Redesigning a Minibinder for a Bacterial SleB Domain-Containing Protein

The target is the cell wall hydrolase SleB domain-containing protein from Bacteria; the sequence shown may be only one domain of it.

Target sequence: MYRAMTLAAALLLAPSHALADEKSCLAEAMYYEARDQGWRGMLAVGIVIQNRVRDDRYPNTVCGVVRQGRYRNGNPVRHKCQFSYYCDGKPERPAEKKPWSVALDLATMLLSNRVQMVGLEDVTHYHATWVNPRWAGHMQKRKRIGSHIFYAQIK

Starting binder sequence: QDDDDDDDDYDDDDDGGRRFFRISFRAFVAAFRSRSSRRRSRRRRDDDDDDFYDDFVFRMLLNFLMANGNYRIQIEEDEDGDIVFYFFRYLRQ

This is the structural model for those sequences.
Amino acid sequence: MYRAMTLAAALLLAPSHALADEKSCLAEAMYYEARDQGWRGMLAVGIVIQNRVRDDRYPNTVCGVVRQGRYRNGNPVRHKCQFSYYCDGKPERPAEKKPWSVALDLATMLLSNRVQMVGLEDVTHYHATWVNPRWAGHMQKRKRIGSHIFYAQIK
Amino acid sequence: QDDDDDDDDYDDDDDGGRRFFRISFRAFVAAFRSRSSRRRSRRRRDDDDDDFYDDFVFRMLLNFLMANGNYRIQIEEDEDGDIVFYFFRYLRQ
Repeated sequence: MYRAMTLAAALLLAPSHALADEKSCLAEAMYYEARDQGWRGMLAVGIVIQNRVRDDRYPNTVCGVVRQGRYRNGNPVRHKCQFSYYCDGKPERPAEKKPWSVALDLATMLLSNRVQMVGLEDVTHYHATWVNPRWAGHMQKRKRIGSHIFYAQIK
Repeated sequence: QDDDDDDDDYDDDDDGGRRFFRISFRAFVAAFRSRSSRRRSRRRRDDDDDDFYDDFVFRMLLNFLMANGNYRIQIEEDEDGDIVFYFFRYLRQ
């Protein structure tokens, strides 16, 4: 009875689930970080994430980048993540259908490497315009998109 | 000056000779509404019209990319908030 192979073949479809994880990770980050900023604001956040993936100082996958933070016993420490939505203990079901659909489309575009924004080529950081984080004084301001200001490393 | 004719001879077989197209979505949307090139500061946004224009621009971008897999796009937002697209065609796959 060799039908375990059939079920194993079905399990082989799980590796394509890992590629869907990268798209989902990117879309979730854009959605929760910038869903009120329209597609331009979400795109800009997604570009930061992709720039980090290409930078040796960060994990080399989207999911790795958006899940960075402090961990204890394999679990993220609340409020100690780079992307706060990942560590706030909330359900991950996006409630707003239209911005979520846009985020998914943007993730597809970004993962194809066919979209870029002028002025954001080397940005790795951003903050809301009403926040003044201390790290901003040590970085190069590049551009404001919506309610976010984007920065690159000096040197 | 004068260049009589680029003669369209700038054909590098790679990215070096590629031309880009600059398209202002303001001109494209003018037939639907005059708000495409808002100078108005974002401090005073029209809720429905801003949402409609923003969605329209996004859908045109998405439709273009889906129909033209051999293109790469750069997006620039200028100081007036107008969005400009630069299109680059891949010559190699």

Every structure and every binding outcome described here was computed by a predictive model, and none was measured in the laboratory.

The first variant tried was D55L/E76Q, two substitutions in the starting design, and its modelled binding to the target held steady. Position 55 is on the binder's helix 2. Asp55 had formed a salt bridge with the target's Lys98, while Leu55 lay against the target's Ser101 and Val102 instead. Position 76, on strand 2, touched the target's Val118 as either Glu or Gln. One plausible reading is that the new apolar contact made up for the lost charge pair. Neither substitution was carried forward, so the starting design remained the reference.

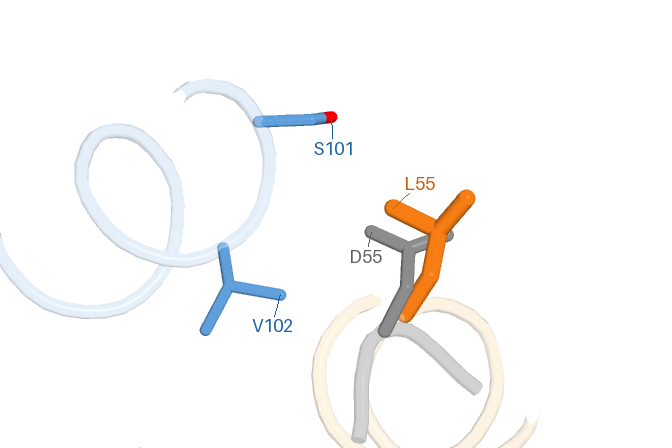
D55L, with the old side chain in gray, the new one in orange and the target's Ser101 and Val102 in blue; the old binder is laid onto the new pose. The close-ups each come from a single predicted structure, whose polar contacts are dashed; the text goes by what most predictions agree on, which may be fewer bonds.

The next variant, L65E/Y71W, was likely a severe setback, by the model's estimate. Leu65, near the end of helix 2, had rested on the target's Met109 and Arg114, and its backbone hydrogen-bonded to Arg114. Glu65 kept only a salt bridge with Arg114. On strand 2, Trp71 lost the backbone hydrogen bond that Tyr71 had made to Arg114, and the one from the binder's Asn68 disappeared too. A charged side chain is probably a poor replacement for leucine beside Met109, but the two substitutions were never separated. The starting design was kept.

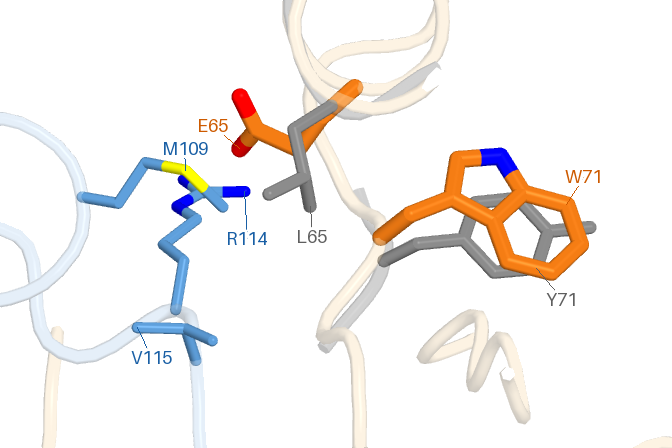
L65E and Y71W, shown with the target's Met109, Arg114 and Val115.

Variant L61D/E77D, again built on the starting design, gave a large predicted loss of affinity. Leu61 on helix 2 had sat against the target's Trp39. Glu77 on strand 2 had paired its charge with the target's Arg40, and its backbone had hydrogen-bonded to Lys143. In the variant, neither aspartate could be placed reliably against the target. Asp61 put a charge where an apolar side chain had met an aromatic one, which may have hurt; Asp77 kept the charge of Glu77 on a shorter side chain. The pair gives no way to divide the blame, and neither substitution was retained.

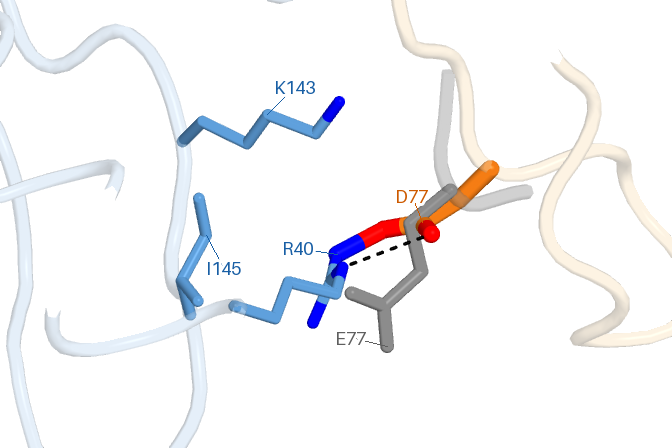
E77D, shown with the target's Arg40, Lys143 and Ile145.

With F58L/G69P, it seemed that the variant would bind the target more strongly than the best design so far, according to the model. Phe58, in the middle of helix 2, had spread over the target's Trp39, Val102, Asp105, Leu106 and Met109. The smaller Leu58 kept Trp39, Val102 and Leu106. Position 69, in the loop after the helix, came only marginally near the target's Arg114 as either Gly or Pro. Elsewhere, the binder's Leu62 gained contact with Thr108, while Asp54 lost its backbone hydrogen bond to Trp39. The contacts do not explain the gain, and the two substitutions cannot be ranked. Both were carried forward.

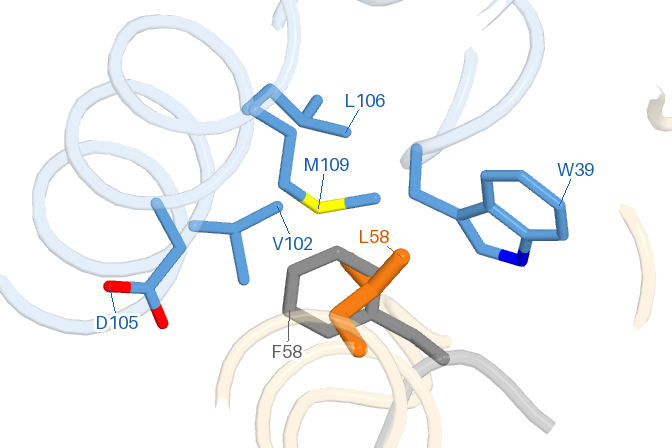
F58L, shown with the target's Trp39, Val102, Asp105, Leu106 and Met109.

Y53N/N68W was tried on that new reference, and binding to the target held steady in the prediction. Tyr53 on helix 2 had been modelled with a hydrogen bond to the backbone of the target's Arg35 and contacts with Gly38, Met42, Lys98, Pro99 and Val102. Asn53 had no lasting contact with the target. In the loop, Trp68 kept the hydrogen bond to Arg114 that Asn68 had made, as it may well do when the bond comes from the binder's backbone. Why losing so many tyrosine contacts cost nothing is not clear from the model. Neither substitution was adopted.

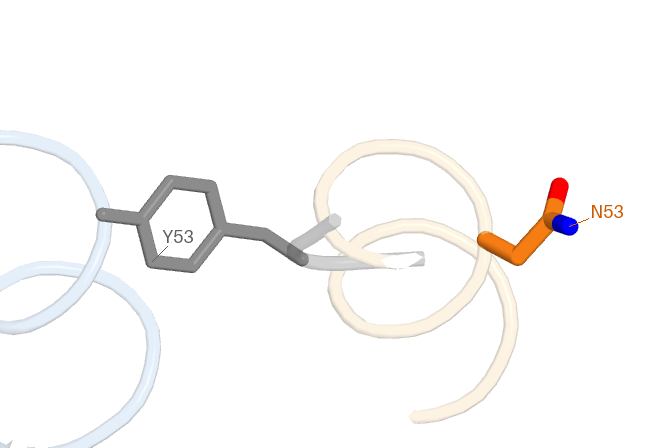
Y53N, with the old binder laid onto the new pose and no target residue close enough to be drawn.

L58V/Q74V was likely an improvement, as the model judged it. On helix 2, Val58 met the target's Trp39, Val102 and Leu106, as Leu58 had, and also Asp105. On strand 2, Gln74 had rested on the target's Val118, whereas Val74 only came close to Gln116 and Val118. Other binder residues gained contacts: the side chain of Asp54 hydrogen-bonded to the backbone of Trp39, Asp55 reached Lys98, and Val57 reached Trp39. The gain may reflect how well a small apolar side chain suits the largely apolar patch at position 58, though Q74V came with it. Both substitutions joined the best design so far.

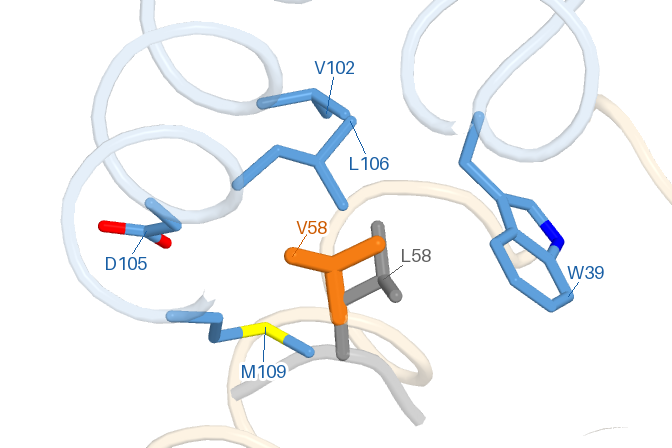
L58V, shown with the target's Trp39, Val102, Asp105, Leu106 and Met109.

Variant F21I/I75V came out at parity in predicted affinity. Position 21, on strand 1, had no steady contact with the target before or after. On strand 2, Ile75 had rested on the target's Trp39 and formed backbone-to-backbone hydrogen bonds with Gln116 and Val118. Val75 kept all of this and added Met117. Asp55 of the binder lost its contact with Lys98 and came near the like-charged Asp105. Valine is apolar like isoleucine and only slightly smaller, which probably explains why little changed. The best design so far was left as it was.

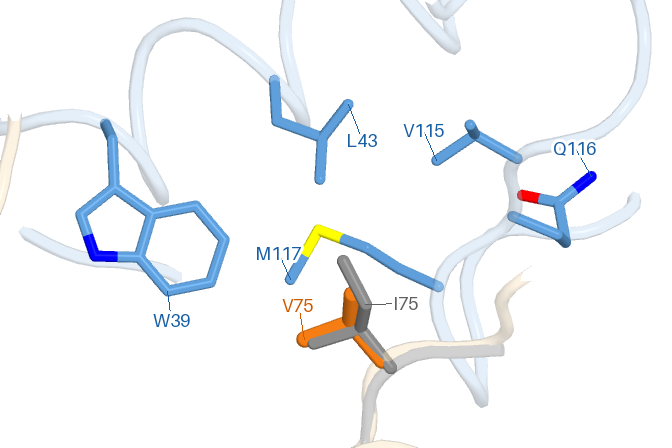
I75V, shown with the target's Trp39, Leu43, Val115, Gln116 and Met117.

For N70G/E76D, it seemed that the variant would bind about as strongly as the best design so far, on the model's evidence. Position 70, in the loop, stayed at the fringe of the target's Arg114. Asp76 on strand 2 touched Val118, as Glu76 had. Some contacts elsewhere were lost: the binder's Phe25 left Trp39, and Glu77 gave up its packing against Arg40 and its backbone hydrogen bond to Lys143. Aspartate keeps the charge of glutamate, so a small effect at position 76 is unsurprising. Neither substitution was kept.

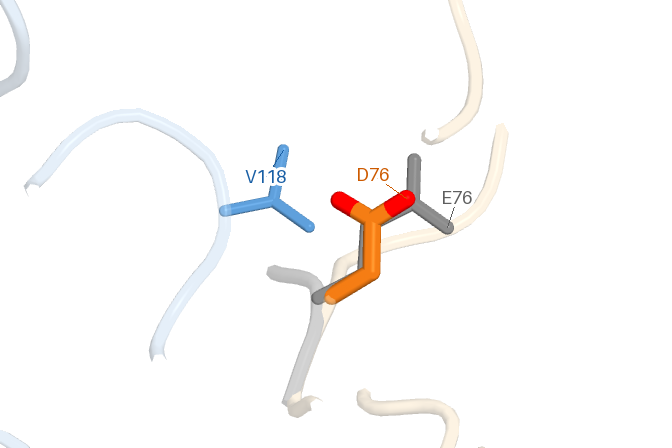
E76D, shown with the target's Val118.

F52V/D55V was tried next, and modelled binding to the target held steady. Both positions are on helix 2. The backbone of Phe52 had hydrogen-bonded to the target's Lys98; Val52 lost that bond but lay against the same residue. Asp55 had also rested on Lys98, and Val55 did so while adding Val102. The binder's Asp51 gained contacts with Lys98 and Pro99. These new contacts may have offset the lost hydrogen bond. The reference design did not change.

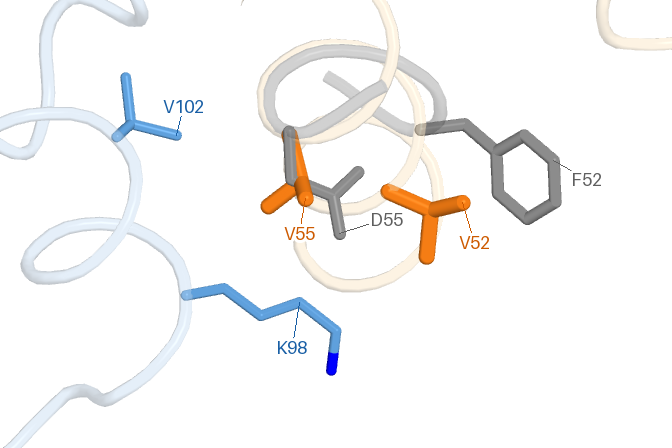
D55V and F52V, shown with the target's Lys98 and Val102.

I73S/V74Q was likely a setback, of plain size in the prediction. On strand 2, Ser73 preserved the backbone-to-backbone hydrogen bonds that Ile73 had made with the target's Arg114 and Gln116. Gln74, a return to the starting residue, again rested on Val118. Away from these sites, Phe25 lost Trp39 and Asp55 lost Lys98. Serine is smaller and more polar than isoleucine, which may have mattered, but returning position 74 to glutamine could also have contributed. Both substitutions were dropped.

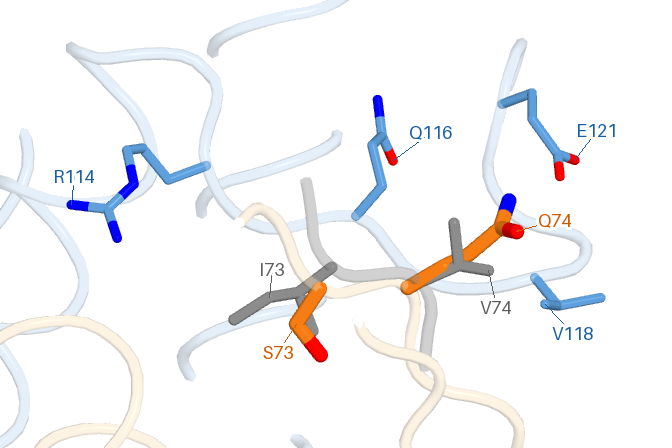
I73S and V74Q, shown with the target's Arg114, Gln116, Val118 and Glu121.

Variant S34A/I75V was predicted to be at parity in affinity. Position 34, on helix 1, had no steady contact with the target as either Ser or Ala. Val75 once more kept Trp39 and the backbone hydrogen bonds with Gln116 and Val118, and added Met117. As in the earlier pairing with F21I, the likeness between valine and isoleucine probably accounts for the small effect. The best design so far stood.

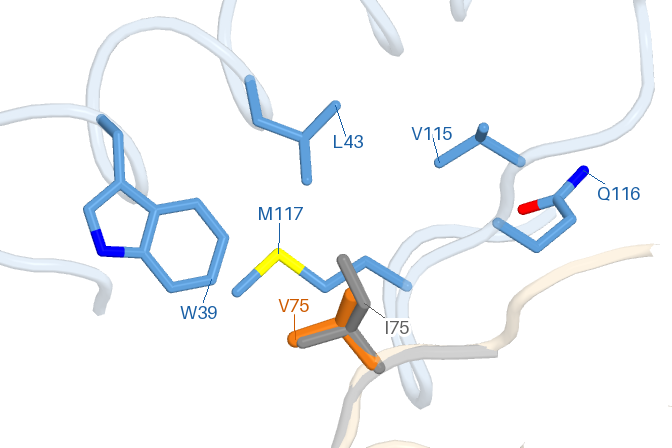
I75V, here from the variant with S34A, shown with the target's Trp39, Leu43, Val115, Gln116 and Met117.

With E76W/E77M, it seemed that the variant would bind about as strongly as the best design so far, again by prediction. On strand 2, Trp76 still touched the target's Val118. Met77 gave up Glu77's salt bridge with Arg40 but kept the backbone hydrogen bond to Lys143, and lay against Lys143 and Ile145. The binder's Asp50 formed a new salt bridge with Arg40, and the backbone of Gly81 hydrogen-bonded to it. The new charge pair from Asp50 may have compensated for the lost one. Neither substitution was retained.

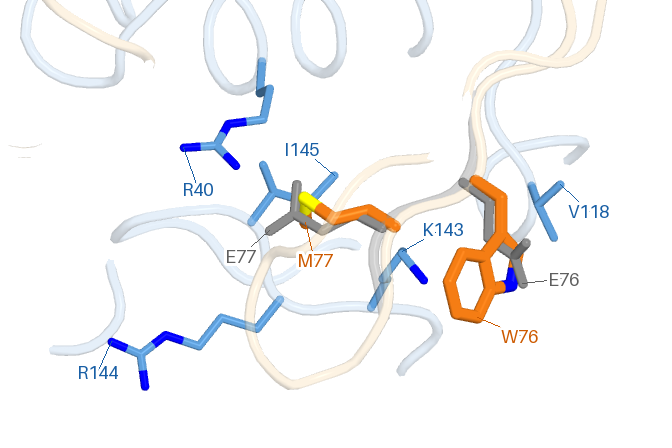
E77M and E76W, shown with the target's Arg40, Val118, Lys143, Arg144 and Ile145.

V58I/I75Y was tried, and binding to the target dropped, according to the model. On helix 2, Ile58 held on to the target's Trp39 and Leu106 but lost Val102 and Asp105. On strand 2, Tyr75 kept Trp39 and the backbone hydrogen bonds, and added Met117 and a hydrogen bond to Arg40. The binder's Arg59 gained contact with Asp105. Against that, Asp54 lost its hydrogen bond to the backbone of Trp39, Val57 lost Trp39, and Glu77 lost its packing against Arg40. The larger side chains may have fitted less well, but which one mattered is unknown. The reference stayed as it was.

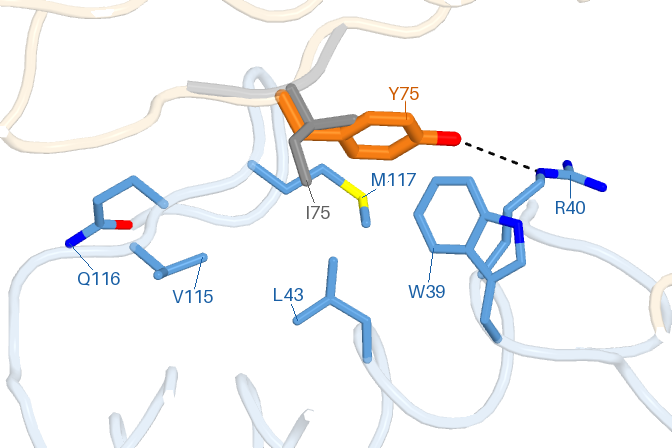
I75Y, shown with the target's Trp39, Arg40, Leu43, Val115, Gln116 and Met117.

F52T/P69L was likely a wash in the model's terms. Thr52 on helix 2 kept the backbone hydrogen bond to the target's Lys98. In the loop, Leu69 formed a backbone hydrogen bond to Arg114 that Pro69 had not made. The binder's Ile83, on strand 3, lost its contact with Trp39. The gain and the loss may have cancelled. Neither substitution was adopted, so Pro69 stayed in the best design so far.

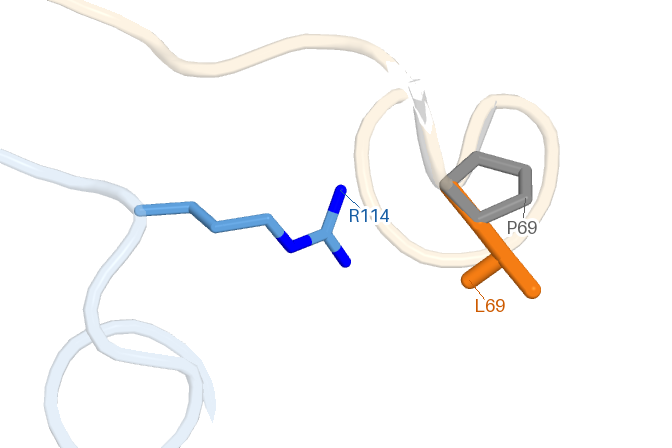
P69L, shown with the target's Arg114.

Variant D54S/L62E was at parity in predicted affinity. On helix 2, Ser54 still lay against the target's Trp39 but lost Asp54's hydrogen bond to its backbone. Glu62 touched the same residues as Leu62, namely Asp105, Thr108 and Met109, although its negative charge now sat near that of Asp105. Val57 lost Trp39, while Arg59 gained Asp105 and Met66 gained Thr108. Contact between the positive Arg59 and Asp105 may have softened the clash of charges. The best design so far was not altered.

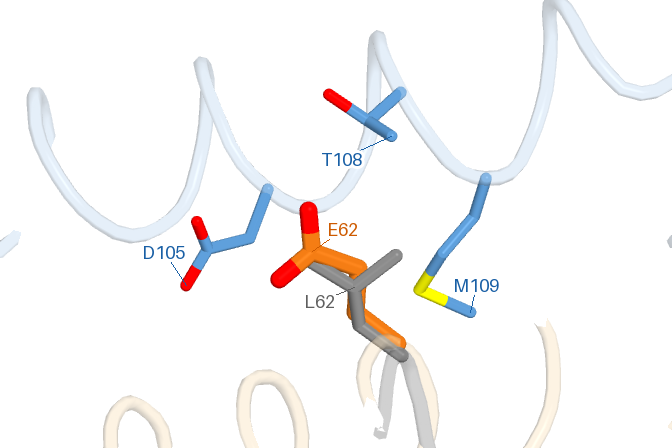
L62E, shown with the target's Asp105, Thr108 and Met109.

With L65F/I75A, it seemed that the variant would bind less strongly than the best design so far, as predicted. Phe65 on helix 2 kept Leu65's contacts with the target's Met109 and Arg114, including the backbone hydrogen bond, and added Ser112 and Val115. On strand 2, Ala75 kept the backbone hydrogen bonds but lost Trp39. Arg59 gained a hydrogen bond to Ser101, and Glu77 lost its packing against Arg40. The extra contacts of the larger Phe65 did not bring a better prediction, and the pairing hides which substitution was at fault. Neither was kept.

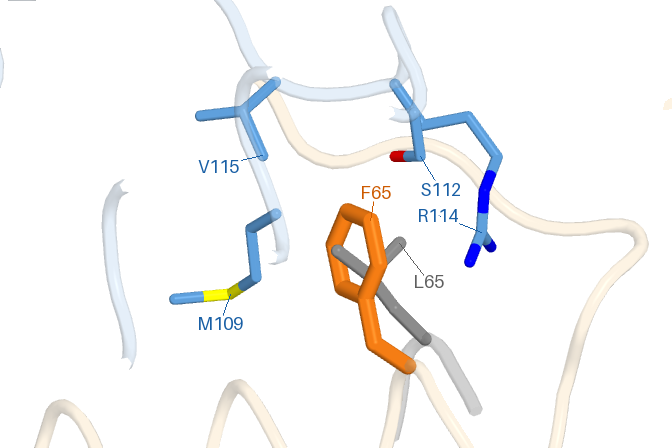
L65F, shown with the target's Met109, Ser112, Arg114 and Val115.

D51L/I75T was tried, and predicted binding to the target held steady. Asp51 on helix 2 had only skirted the target's Lys98, and Leu51 lay against Pro99. Thr75 on strand 2 lost Trp39, kept the backbone hydrogen bonds with Gln116 and Val118, and touched Met117. Phe25 also lost Trp39, and Glu77 lost its backbone hydrogen bond to Lys143. The surviving backbone bonds may have helped to limit the cost. Neither substitution was carried forward.

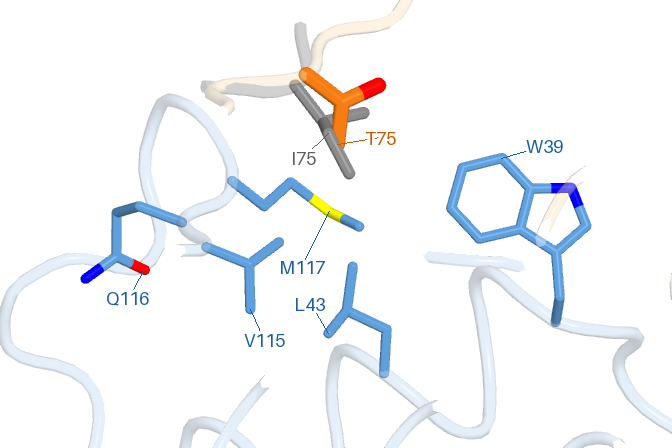
I75T, shown with the target's Trp39, Leu43, Val115, Gln116 and Met117.

The best design overall was therefore the one that carried F58V/G69P/Q74V relative to the start, and its predicted binding was far better than that of the starting design.

Final binder sequence: QDDDDDDDDYDDDDDGGRRFFRISFRAFVAAFRSRSSRRRSRRRRDDDDDDFYDDFVVRMLLNFLMANPNYRIVIEEDEDGDIVFYFFRYLRQ

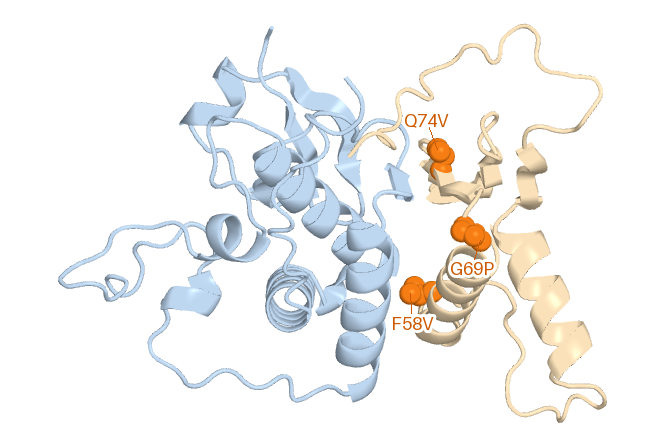
The whole final complex, with the target in pale blue, the binder in pale orange and the side chains that differ from the start as orange spheres.

Taken together, the predictions favor a binder that covers the target's Trp39 and the helix residues Val102, Asp105, Leu106 and Met109 with apolar side chains from its helix 2. At position 58, a compact valine did best, though each step there came with another substitution. Leucine is the safest choice at position 65, since both the charged and the larger aromatic replacements appeared in weaker variants. Leu61 is also worth keeping, with the caution that L61D was tested only alongside E77D. Position 62 was more forgiving and accepted glutamate.

Strand 2 should keep its backbone hydrogen bonds with the target's Arg114, Gln116 and Val118. They are not sufficient, because weaker variants kept them too. At position 75, valine and threonine were tolerated, whereas tyrosine and alanine appeared only in weaker pairs. Ile73 and Val74 are best left alone, since changing them together was unfavorable. Near the target's Arg40, a negative charge at position 77 is reasonable but not strictly required, as methionine was tolerated there while Asp50 supplied a charge. Positions 55 and 76 accepted both polar and apolar side chains, so they offer room for change. The main things to avoid are a charge at position 65 and, more tentatively, one at position 61, as well as bulk added at position 58 merely to gain contacts.